Antibody Fv mutants against a DUF35 domain-containing protein

Target, a bacterial DUF35 domain-containing protein: MSGDHGFRADPPTLLGSRDPATGQVYFPPRTLSADGALTRCEEVELSREGILHTWTQMGGRFYGQVDLPEKVRIQCVLAPGVPEIGAVYRLEAAAADDGAAGWRFARA

Starting Fv, numbered sequentially along each chain: VH: QVQLVQSGAEVKKPGASVKVSCKASGYTKTSHFMHWVRQAPGQGLEWMGYIFIANGVTKYNEKFKGKATMTSDTSASTAYMELSSLRSDDTAVYYCARGDSASLAFDYWGQGTTVTVSS VL: DIVMTQSPSTLSASVGDRVTITCKASQSIKKELAWYQQKPGKAPKLLISDASSLQSGVPSRFSGSGSGTEFTLTISSLQPDDFATYFCQQTYGYPRTFGQGTKLEIK

Folding the sequences together gives this model.
Amino acid sequence: MSGDHGFRADPPTLLGSRDPATGQVYFPPRTLSADGALTRCEEVELSREGILHTWTQMGGRFYGQVDLPEKVRIQCVLAPGVPEIGAVYRLEAAAADDGAAGWRFARA
Amino acid sequence: QVQLVQSGAEVKKPGASVKVSCKASGYTKTSHFMHWVRQAPGQGLEWMGYIFIANGVTKYNEKFKGKATMTSDTSASTAYMELSSLRSDDTAVYYCARGDSASLAFDYWGQGTTVTVSS
Amino acid sequence: DIVMTQSPSTLSASVGDRVTITCKASQSIKKELAWYQQKPGKAPKLLISDASSLQSGVPSRFSGSGSGTEFTLTISSLQPDDFATYFCQQTYGYPRTFGQGTKLEIK
């Protein structure tokens, strides 16, 4: 059982939020929408696979932005191995010291 | 509620090509992985590949590389699959399918497009 | 590729029977398995995801279990509407692969 700050471990799933009026999806989840309407958002399970948009390397660790089908871009730790922009990345559980999140994306 | 509507049945001669469409409607989300699945007459299901609608990134089952080309028109919410250099063993029903975001299982399927290749 | 093997290939049963269909994976797929029902001339219909999670609108007589390499689909009391072909599918890796199918026939 990993931390519950927008992540559920079995199966690995990120929990975002959706503005029901516009369909806008957020991660990390928000109680209120980020536009001027301040609409109360609802919880939504996000896709477990996405496309790596970009990455950087800091301190021997890879960090990335993964685009999910819900039109949300996830800031994340990436699993070891040189990242490949445009490849499919899949959410997995990870040690809590991986950016203190307990999850990361890995090449699928 | 989500619907996937495919283009109609096609009869082709060997050597021709065919382009099957899959139009999504009733979406509460904006983009998805759209998968294509083949079923030859009397046979099981065979995954052909996917396209990520938002940016056109594809992954093909190695068996179908060079045979299938997947494209999309995001503004029309439509995915396409073109089969080239048709042979009689390409005769099958071709389905498009959408993956569920949590389970990755295919929760919505098109009605299927029958492609018949005969000389 | 992960090979999915179903048994039996054909199963004859009567209304009211309990039936079980088995699916084996060539390597562990954890719980990343779906079950589909297909009737002649129709697209497959998702019944179960993540080995045991019943899809909305699917009758509770359907259940799934298993993890790792062995999985089962159980129909606790067959109804006339249940005579169809059933496929398992792994969602663990690429390429996605299906079992060869189990045809459930009326006895």
């Amino acid at each position: 059982m990993s931390g519950d700050h927008g992540f559920r471990a079995d199966p690995p799933t990120l929990l975002g939020s959706r503005d029901p009026a516009t369909g806008q999806v957020y991660f990390p989840p928000r109680t209120l929408s980020a536009d001027g309407a301040l609409t109360r958002c609802e919880e939504v399970e996000l896709s477990r696979e996405g496309i790596l948009h970009t990455w950087t390397q800091m301190g021997g660790r890879f960090y990335g932005q993964v685009d999910l089908p819900e039109k949300v871009r996830i800031q994340c730790v990436l699993a070891p191995g040189v990242p490949e922009i445009g490849a499919v990345y899949r959410l997995e559980a990870a040690a809590a010291d991986d950016g203190a999140a307990g999850w990361r994306f890995a090449r699928a | 509620q989500v619907q996937l509507v495919q283009s109609g049945a096609e009869v082709k001669k060997p050597g021709a090509s065919v382009k099957v469409s899959c139009k999504a409607s009733g979406y509460t989300k904006t983009s998805h992985f759209m998968h294509w699945v083949r079923q030859a007459p009397g046979q099981g299901l065979e995954w052909m590949g996917y396209i990520f609608i938002a940016n056109g990134v594809t992954k093909y089952n190695e068996k179908f590389k060079g045979k299938a080309t997947m494209t999309s028109d995001t503004s029309a919410s439509t995915a396409y699959m073109e089969l080239s250099s048709l042979r009689s063993d390409d005769t099958a029903v071709y389905y498009c399918a959408r993956g569920d975001s949590a389970s990755l299982a295919f929760d919505y399927w098109g009605q299927g497009t029958t492609v018949t290749v005969s000389s | 590729d992960i090979v999915m093997t179903q048994s039996p290939s054909t199963l004859s049963a009567s209304v009211g029977d309990r039936v079980t269909i088995t699916c084996k994976a060539s390597q562990s797929i954890k719980k990343e398995l779906a079950w589909y029902q297909q009737k002649p001339g129709k697209a497959p219909k998702l019944l179960i995801s993540d080995a045991s999670s019943l899809q909305s609108g699917v009758p509770s007589r359907f259940s799934g279990s298993g993890s790792g390499t062995e999985f089962t689909l159980t129909i606790s009391s067959l109804q006339p509407d249940d005579f169809a072909t059933y496929f398992c599918q792994q969602t663990y890796g690429y390429p996605r692969t299906f079992g060869q199918g189990t045809k459930l026939e009326i006895k």

All structures and binding effects below are model predictions, and experiments might show something different.

1. VH and VL of the starting Fv formed the first template, in which VL E32D shortened an acidic side chain in CDR-L1. The template had no reliable pose on the target, so the partners of VL E32 were unknown. Predicted affinity decreased, and the change was dropped. The mutant could not be placed reliably either, leaving no contacts to explain the loss.

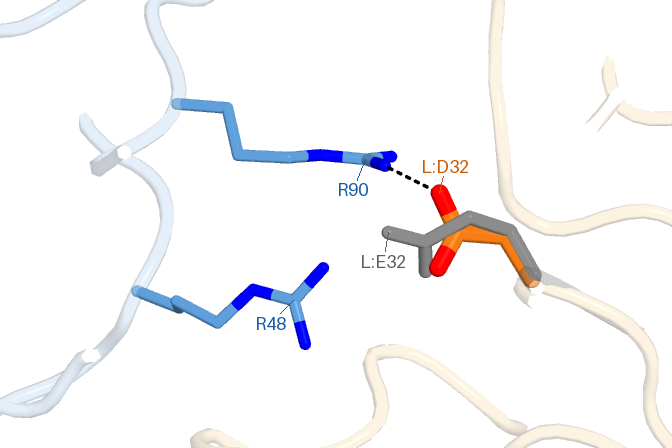
VL E32D with the old binder laid onto the new pose, showing the old side chain in gray, the new one in orange and target R48 and R90 in blue. These views use one predicted model apiece and draw its polar contacts as dashes; the text counts only contacts that most of the models share.

2. VH L104K put a positive charge in place of a CDR-H3 leucine whose contacts were likewise undefined. The result was a decrease in predicted affinity, so leucine stayed. With the pose still uncertain, a preference for a nonpolar side chain here was only a tentative inference.

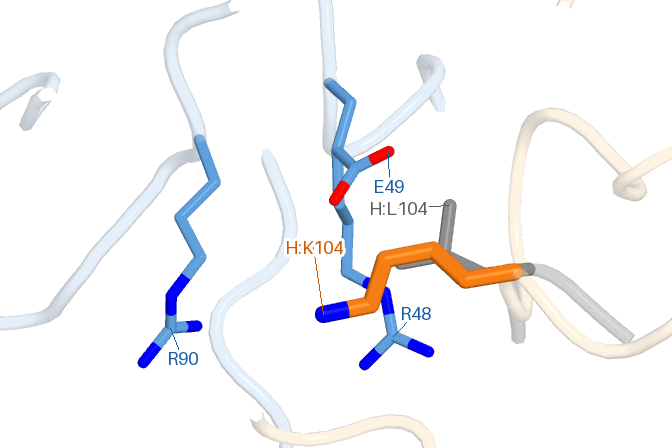
VH L104K beside target R48, E49 and R90.

3. VL Y94S exchanged a CDR-L3 tyrosine, with no assignable partners, for a much smaller residue. Predicted affinity decreased and the template was kept. No dependable pose emerged to show why.

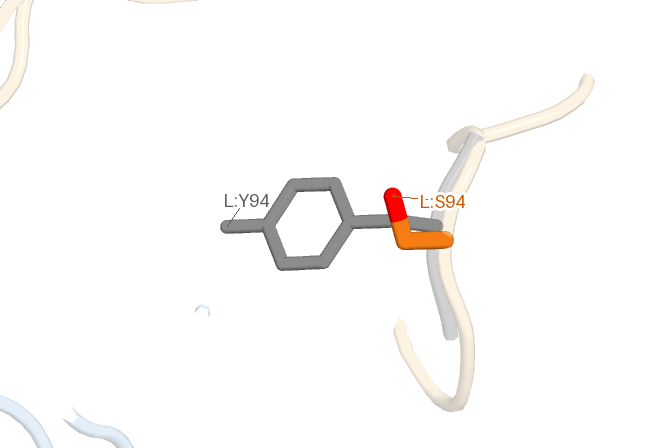
VL Y94S with the old binder laid onto the new pose and no target residue near enough to draw.

4. VL E32W replaced the CDR-L1 glutamate, its contacts still unknown, with a bulky aromatic residue. This decreased predicted affinity and was not retained. The pose remained unresolved, although the aspartate and tryptophan results together suggested that both the reach and the charge of glutamate might matter.

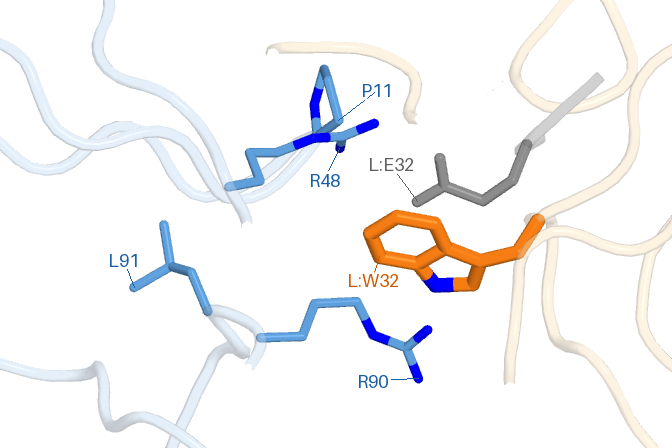
VL E32W with target P11, R48, R90 and L91.

5. VH A102L enlarged a CDR-H3 alanine that had no defined contacts. Predicted affinity increased, and the mutant became the template. The Fv now took a credible pose, with VH L102 resting against target E45 and making a backbone hydrogen bond to target R48. The longer side chain probably supplied packing that helped seat the loop, since even a glutamate offers nonpolar carbons behind its charged tip.

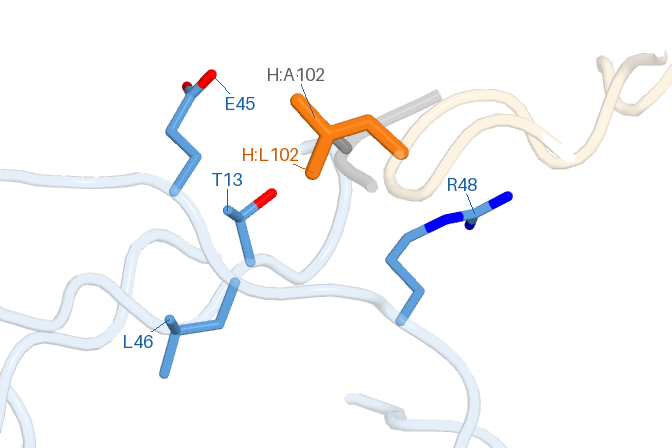
VH A102L among target T13, E45, L46 and R48.

6. VL Y94N replaced a tyrosine that, in the new template, hydrogen-bonded to target E49 and lay against target E49 and A108. Predicted affinity was about the same, and the template stood. Asparagine only grazed target R90 and A108. The salt bridge from VL R96 to target E49 disappeared, as did VH F33 packing with target I51 and the VH S101 hydrogen bond to target S47. A new hydrogen bond from VH K59 to the backbone of target A108 may have compensated in part, but the contacts did not fully explain the even result.

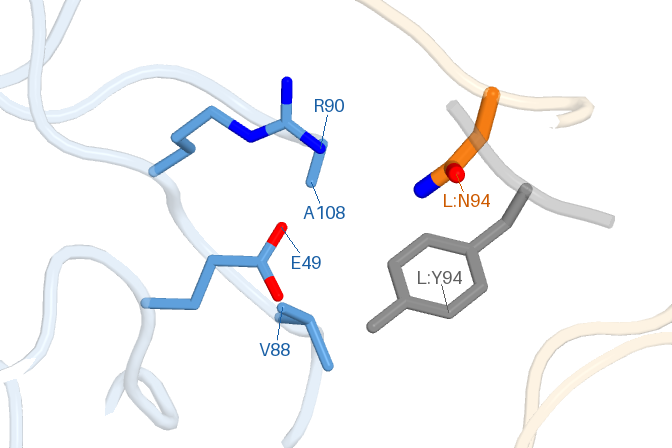
VL Y94N with target E49, V88, R90 and A108.

7. VH L102D substituted an acid for the leucine that touched target E45 and made a backbone hydrogen bond to target R48. A large decrease in predicted affinity followed, and leucine was kept. The mutant no longer had a reliable pose. Aspartate likely gave up nonpolar packing while bringing a repelling negative charge close to target E45.

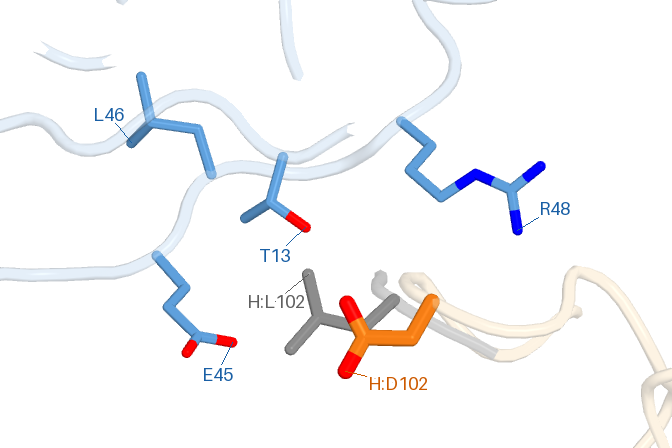
VH L102D among target T13, E45, L46 and R48.

8. VH F52I put a beta-branched side chain in CDR-H2, where phenylalanine had covered target I51 and P69. Predicted affinity decreased sharply, so the change was discarded. No trustworthy pose remained. Because isoleucine is also hydrophobic, its shape was the more likely problem: branching next to the backbone may have kept it from fitting this patch.

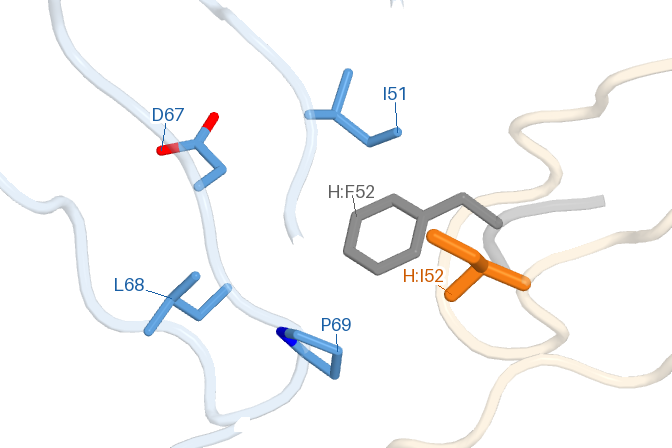
VH F52I with target I51, D67, L68 and P69.

9. VH S103G removed a CDR-H3 side chain at a position that only brushed target R48. The mutant showed decreased predicted affinity and was set aside. Its pose was uncertain, and losing so faint a contact hardly accounted for that. Glycine may have loosened the loop between VH L102 and L104.

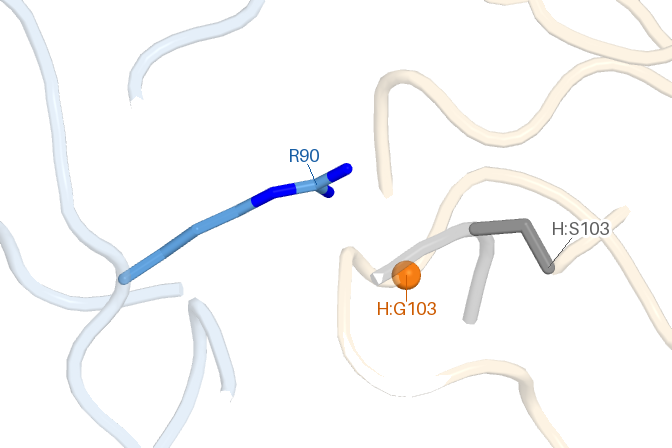
VH S103G near target R90.

10. VH N55D turned a CDR-H2 amide, in marginal contact with target I51, into an acid. Predicted affinity decreased, leaving the template as it was. Aspartate touched target I51 just as lightly, so the contacts gave no explanation. Repulsion from nearby target D67 was one possibility.

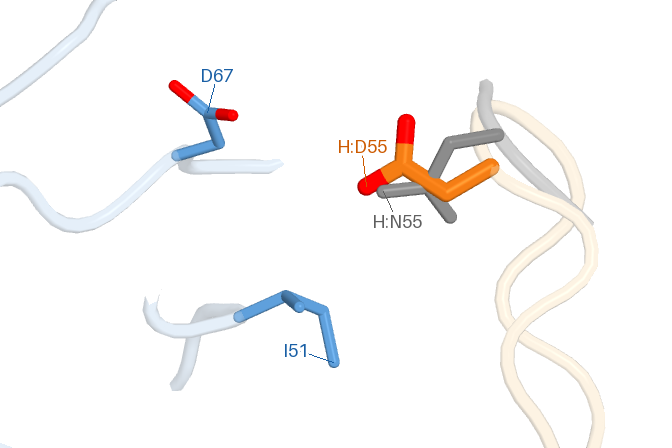
VH N55D with target I51 and D67.

11. VH S101G removed a CDR-H3 serine that packed against and hydrogen-bonded to target S47, while its backbone bonded to that of target R48. Predicted affinity increased greatly, and the change joined VH A102L in the template. Glycine kept only the backbone-to-backbone hydrogen bond. The lost contacts could not explain a gain, but having no side chain may have let the loop settle against the target backbone with less crowding or strain.

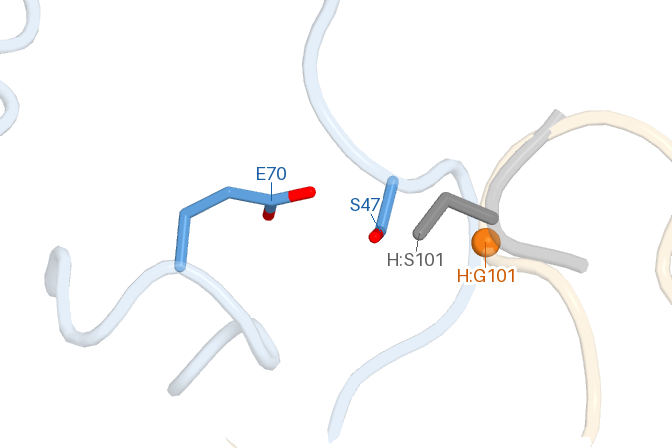
VH S101G beside target S47 and E70.

12. VH K29F placed an aromatic residue in CDR-H1, where lysine had skimmed target T22, G23 and K71. An increase in predicted affinity made this mutant the template. Phenylalanine itself had no lasting contact with the target, but VH T30 gained a hydrogen bond to target K71, and VL D50 formed a salt bridge with target R48. VH S31 traded its packing and backbone-to-backbone bond with target P69 for a different hydrogen bond to that residue's backbone, and VH F33 lost contact with target G50. The benefit was probably indirect, through reshaping CDR-H1 or removing a positive charge near target K71.

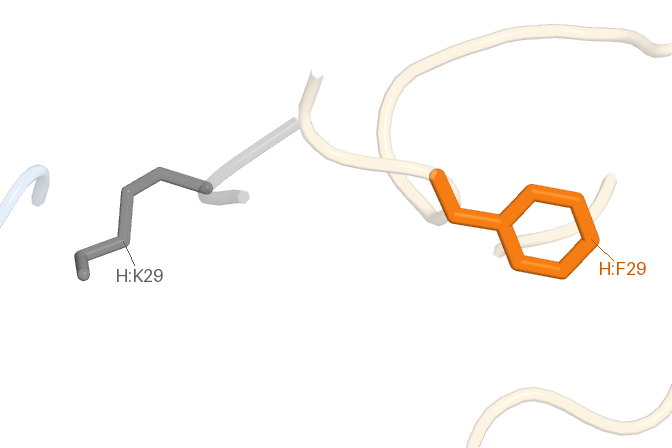
VH K29F with the old binder laid onto the new pose and no target residue within drawing range.

13. VH F52H introduced a smaller, polar ring where phenylalanine now lay against target I51, L68 and P69. Predicted affinity decreased steeply, and phenylalanine stayed. Histidine packed only against target I51, which VH F33 no longer covered, and the hydrogen bonds from VH T30 and S31 to target K71 and P69 were lost. A polar ring apparently suited this nonpolar patch poorly, with effects that spread to CDR-H1.

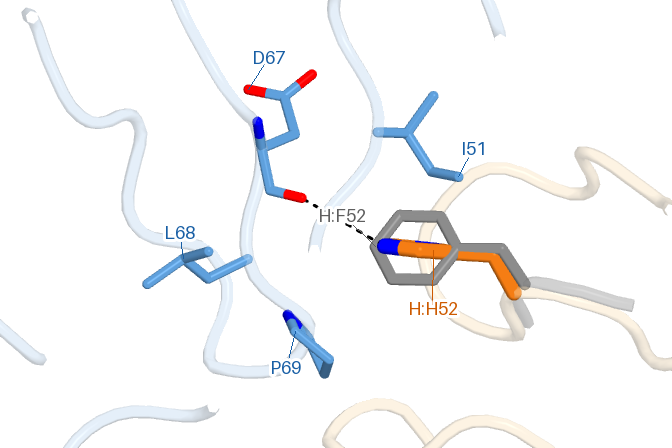
VH F52H with target I51, D67, L68 and P69.

14. VH L104Q gave a neutral polar side chain to a position where leucine spanned target R48, E49 and R90. The change decreased predicted affinity and was not carried forward. Glutamine retained only the packing with target E49. Taken with the lysine mutant, this suggested a need for a nonpolar group against the carbon stems of these charged residues.

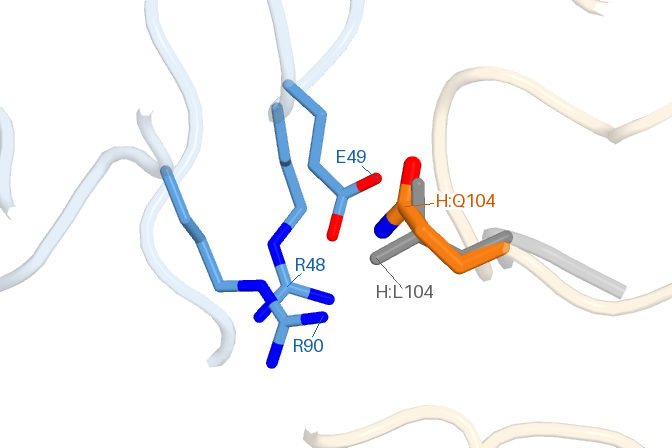
VH L104Q beside target R48, E49 and R90.

15. VL Y92K replaced a CDR-L3 tyrosine whose contact was a backbone hydrogen bond to target R90. Predicted affinity held roughly steady, and the template was retained. Lysine made the same bond, which probably explained the tolerance, although the salt bridge between VL D50 and target R48 was lost.

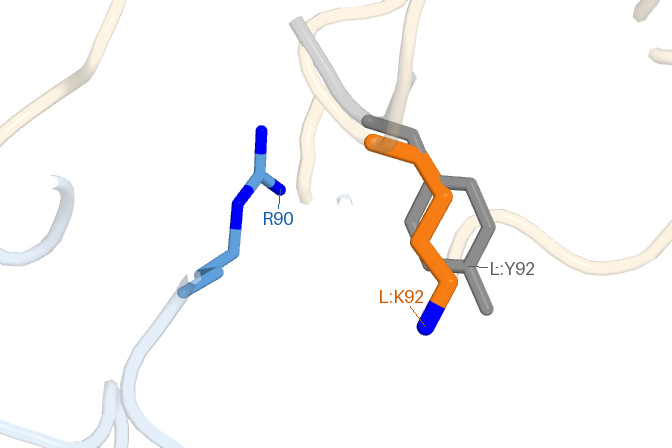
VL Y92K near target R90.

16. VH G101Q added a long polar side chain to the glycine that bonded backbone to backbone with target R48. Predicted affinity decreased, so glycine remained. Glutamine preserved that bond, leaned on target S47 and hydrogen-bonded to target E70, but VH T30 and S31 lost their bonds to target K71 and P69. As with serine, the local contacts seemed not to repay the cost of fitting a side chain here.

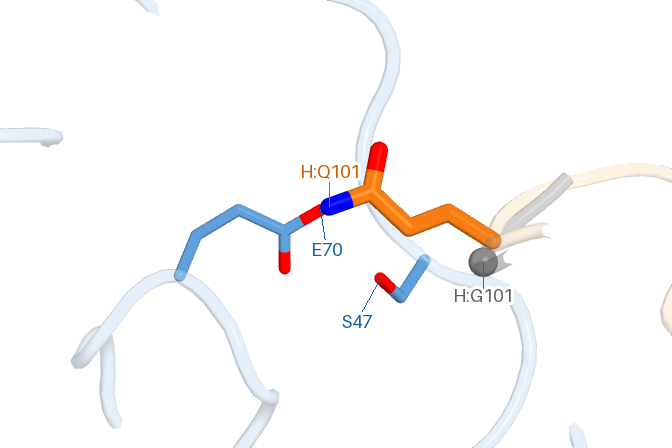
VH G101Q beside target S47 and E70.

17. VH F52L swapped the ring over target I51, L68 and P69 for an aliphatic side chain. Predicted affinity was essentially unchanged, and the template kept phenylalanine. Leucine still packed against target I51 and P69, and VH A54 came into contact with target K71. VH S31 lost its bond to target P69, and VH F33 its packing with target V88. Aromaticity thus appeared dispensable, provided the side chain was nonpolar and suitably shaped.

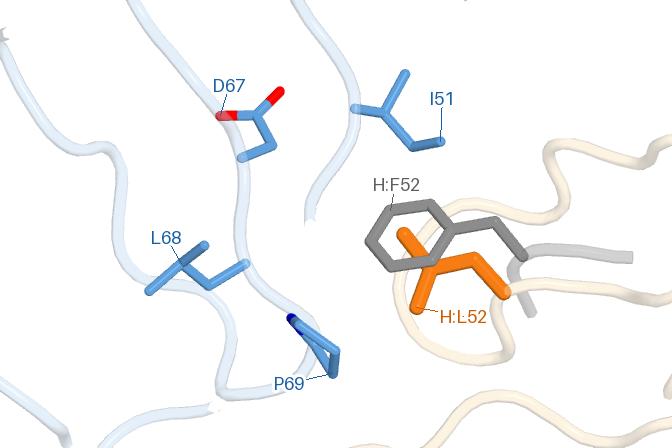
VH F52L with target I51, D67, L68 and P69.

The best design was mutant 12, carrying VH K29F/S101G/A102L, with a confidently modelled interface and a large increase in predicted affinity over the starting Fv.

Its sequence: VH: QVQLVQSGAEVKKPGASVKVSCKASGYTFTSHFMHWVRQAPGQGLEWMGYIFIANGVTKYNEKFKGKATMTSDTSASTAYMELSSLRSDDTAVYYCARGDGLSLAFDYWGQGTTVTVSS VL: DIVMTQSPSTLSASVGDRVTITCKASQSIKKELAWYQQKPGKAPKLLISDASSLQSGVPSRFSGSGSGTEFTLTISSLQPDDFATYFCQQTYGYPRTFGQGTKLEIK

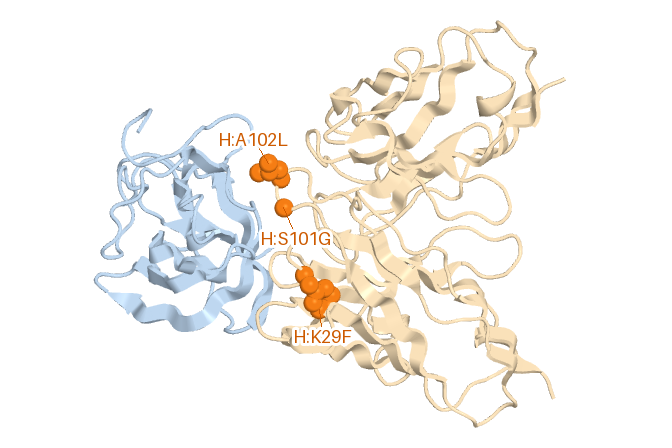
The whole final complex, with the target in pale blue, the Fv in pale orange and the side chains of VH K29F/S101G/A102L as orange spheres.

The predictions favored a CDR-H3 fitted closely to the target stretch from E45 to E49, with backbone hydrogen bonds from VH 101 and 102 to target R48. This worked best with glycine at VH 101, leucines at VH 102 and 104, and serine rather than glycine at VH 103. On the nonpolar surface of target I51, L68, P69 and V88, the packing came from VH F33, Y50, F52 and V57, with leucine an acceptable alternative at VH 52. Phenylalanine was preferred to lysine at VH 29, perhaps because it positioned VH T30 and S31 for hydrogen bonding.

VL supplied the complementary charges in the final model, with E32 and D50 paired to target R48, and R96 to target E49. VL T91 and Y92 made backbone hydrogen bonds to target R90, and VL Y94 bonded to target E49. Lysine at VL 92 and asparagine at VL 94 were tolerated.

The predictions weighed most heavily against aspartate at VH 102 and isoleucine or histidine at VH 52. They also disfavored polar residues at VH 104, aspartate at VH 55 and, in the starting Fv, serine at VL 94 and aspartate or tryptophan at VL 32. At VH 101 they favored leaving the space empty, even though serine and glutamine each offered a hydrogen bond to the target.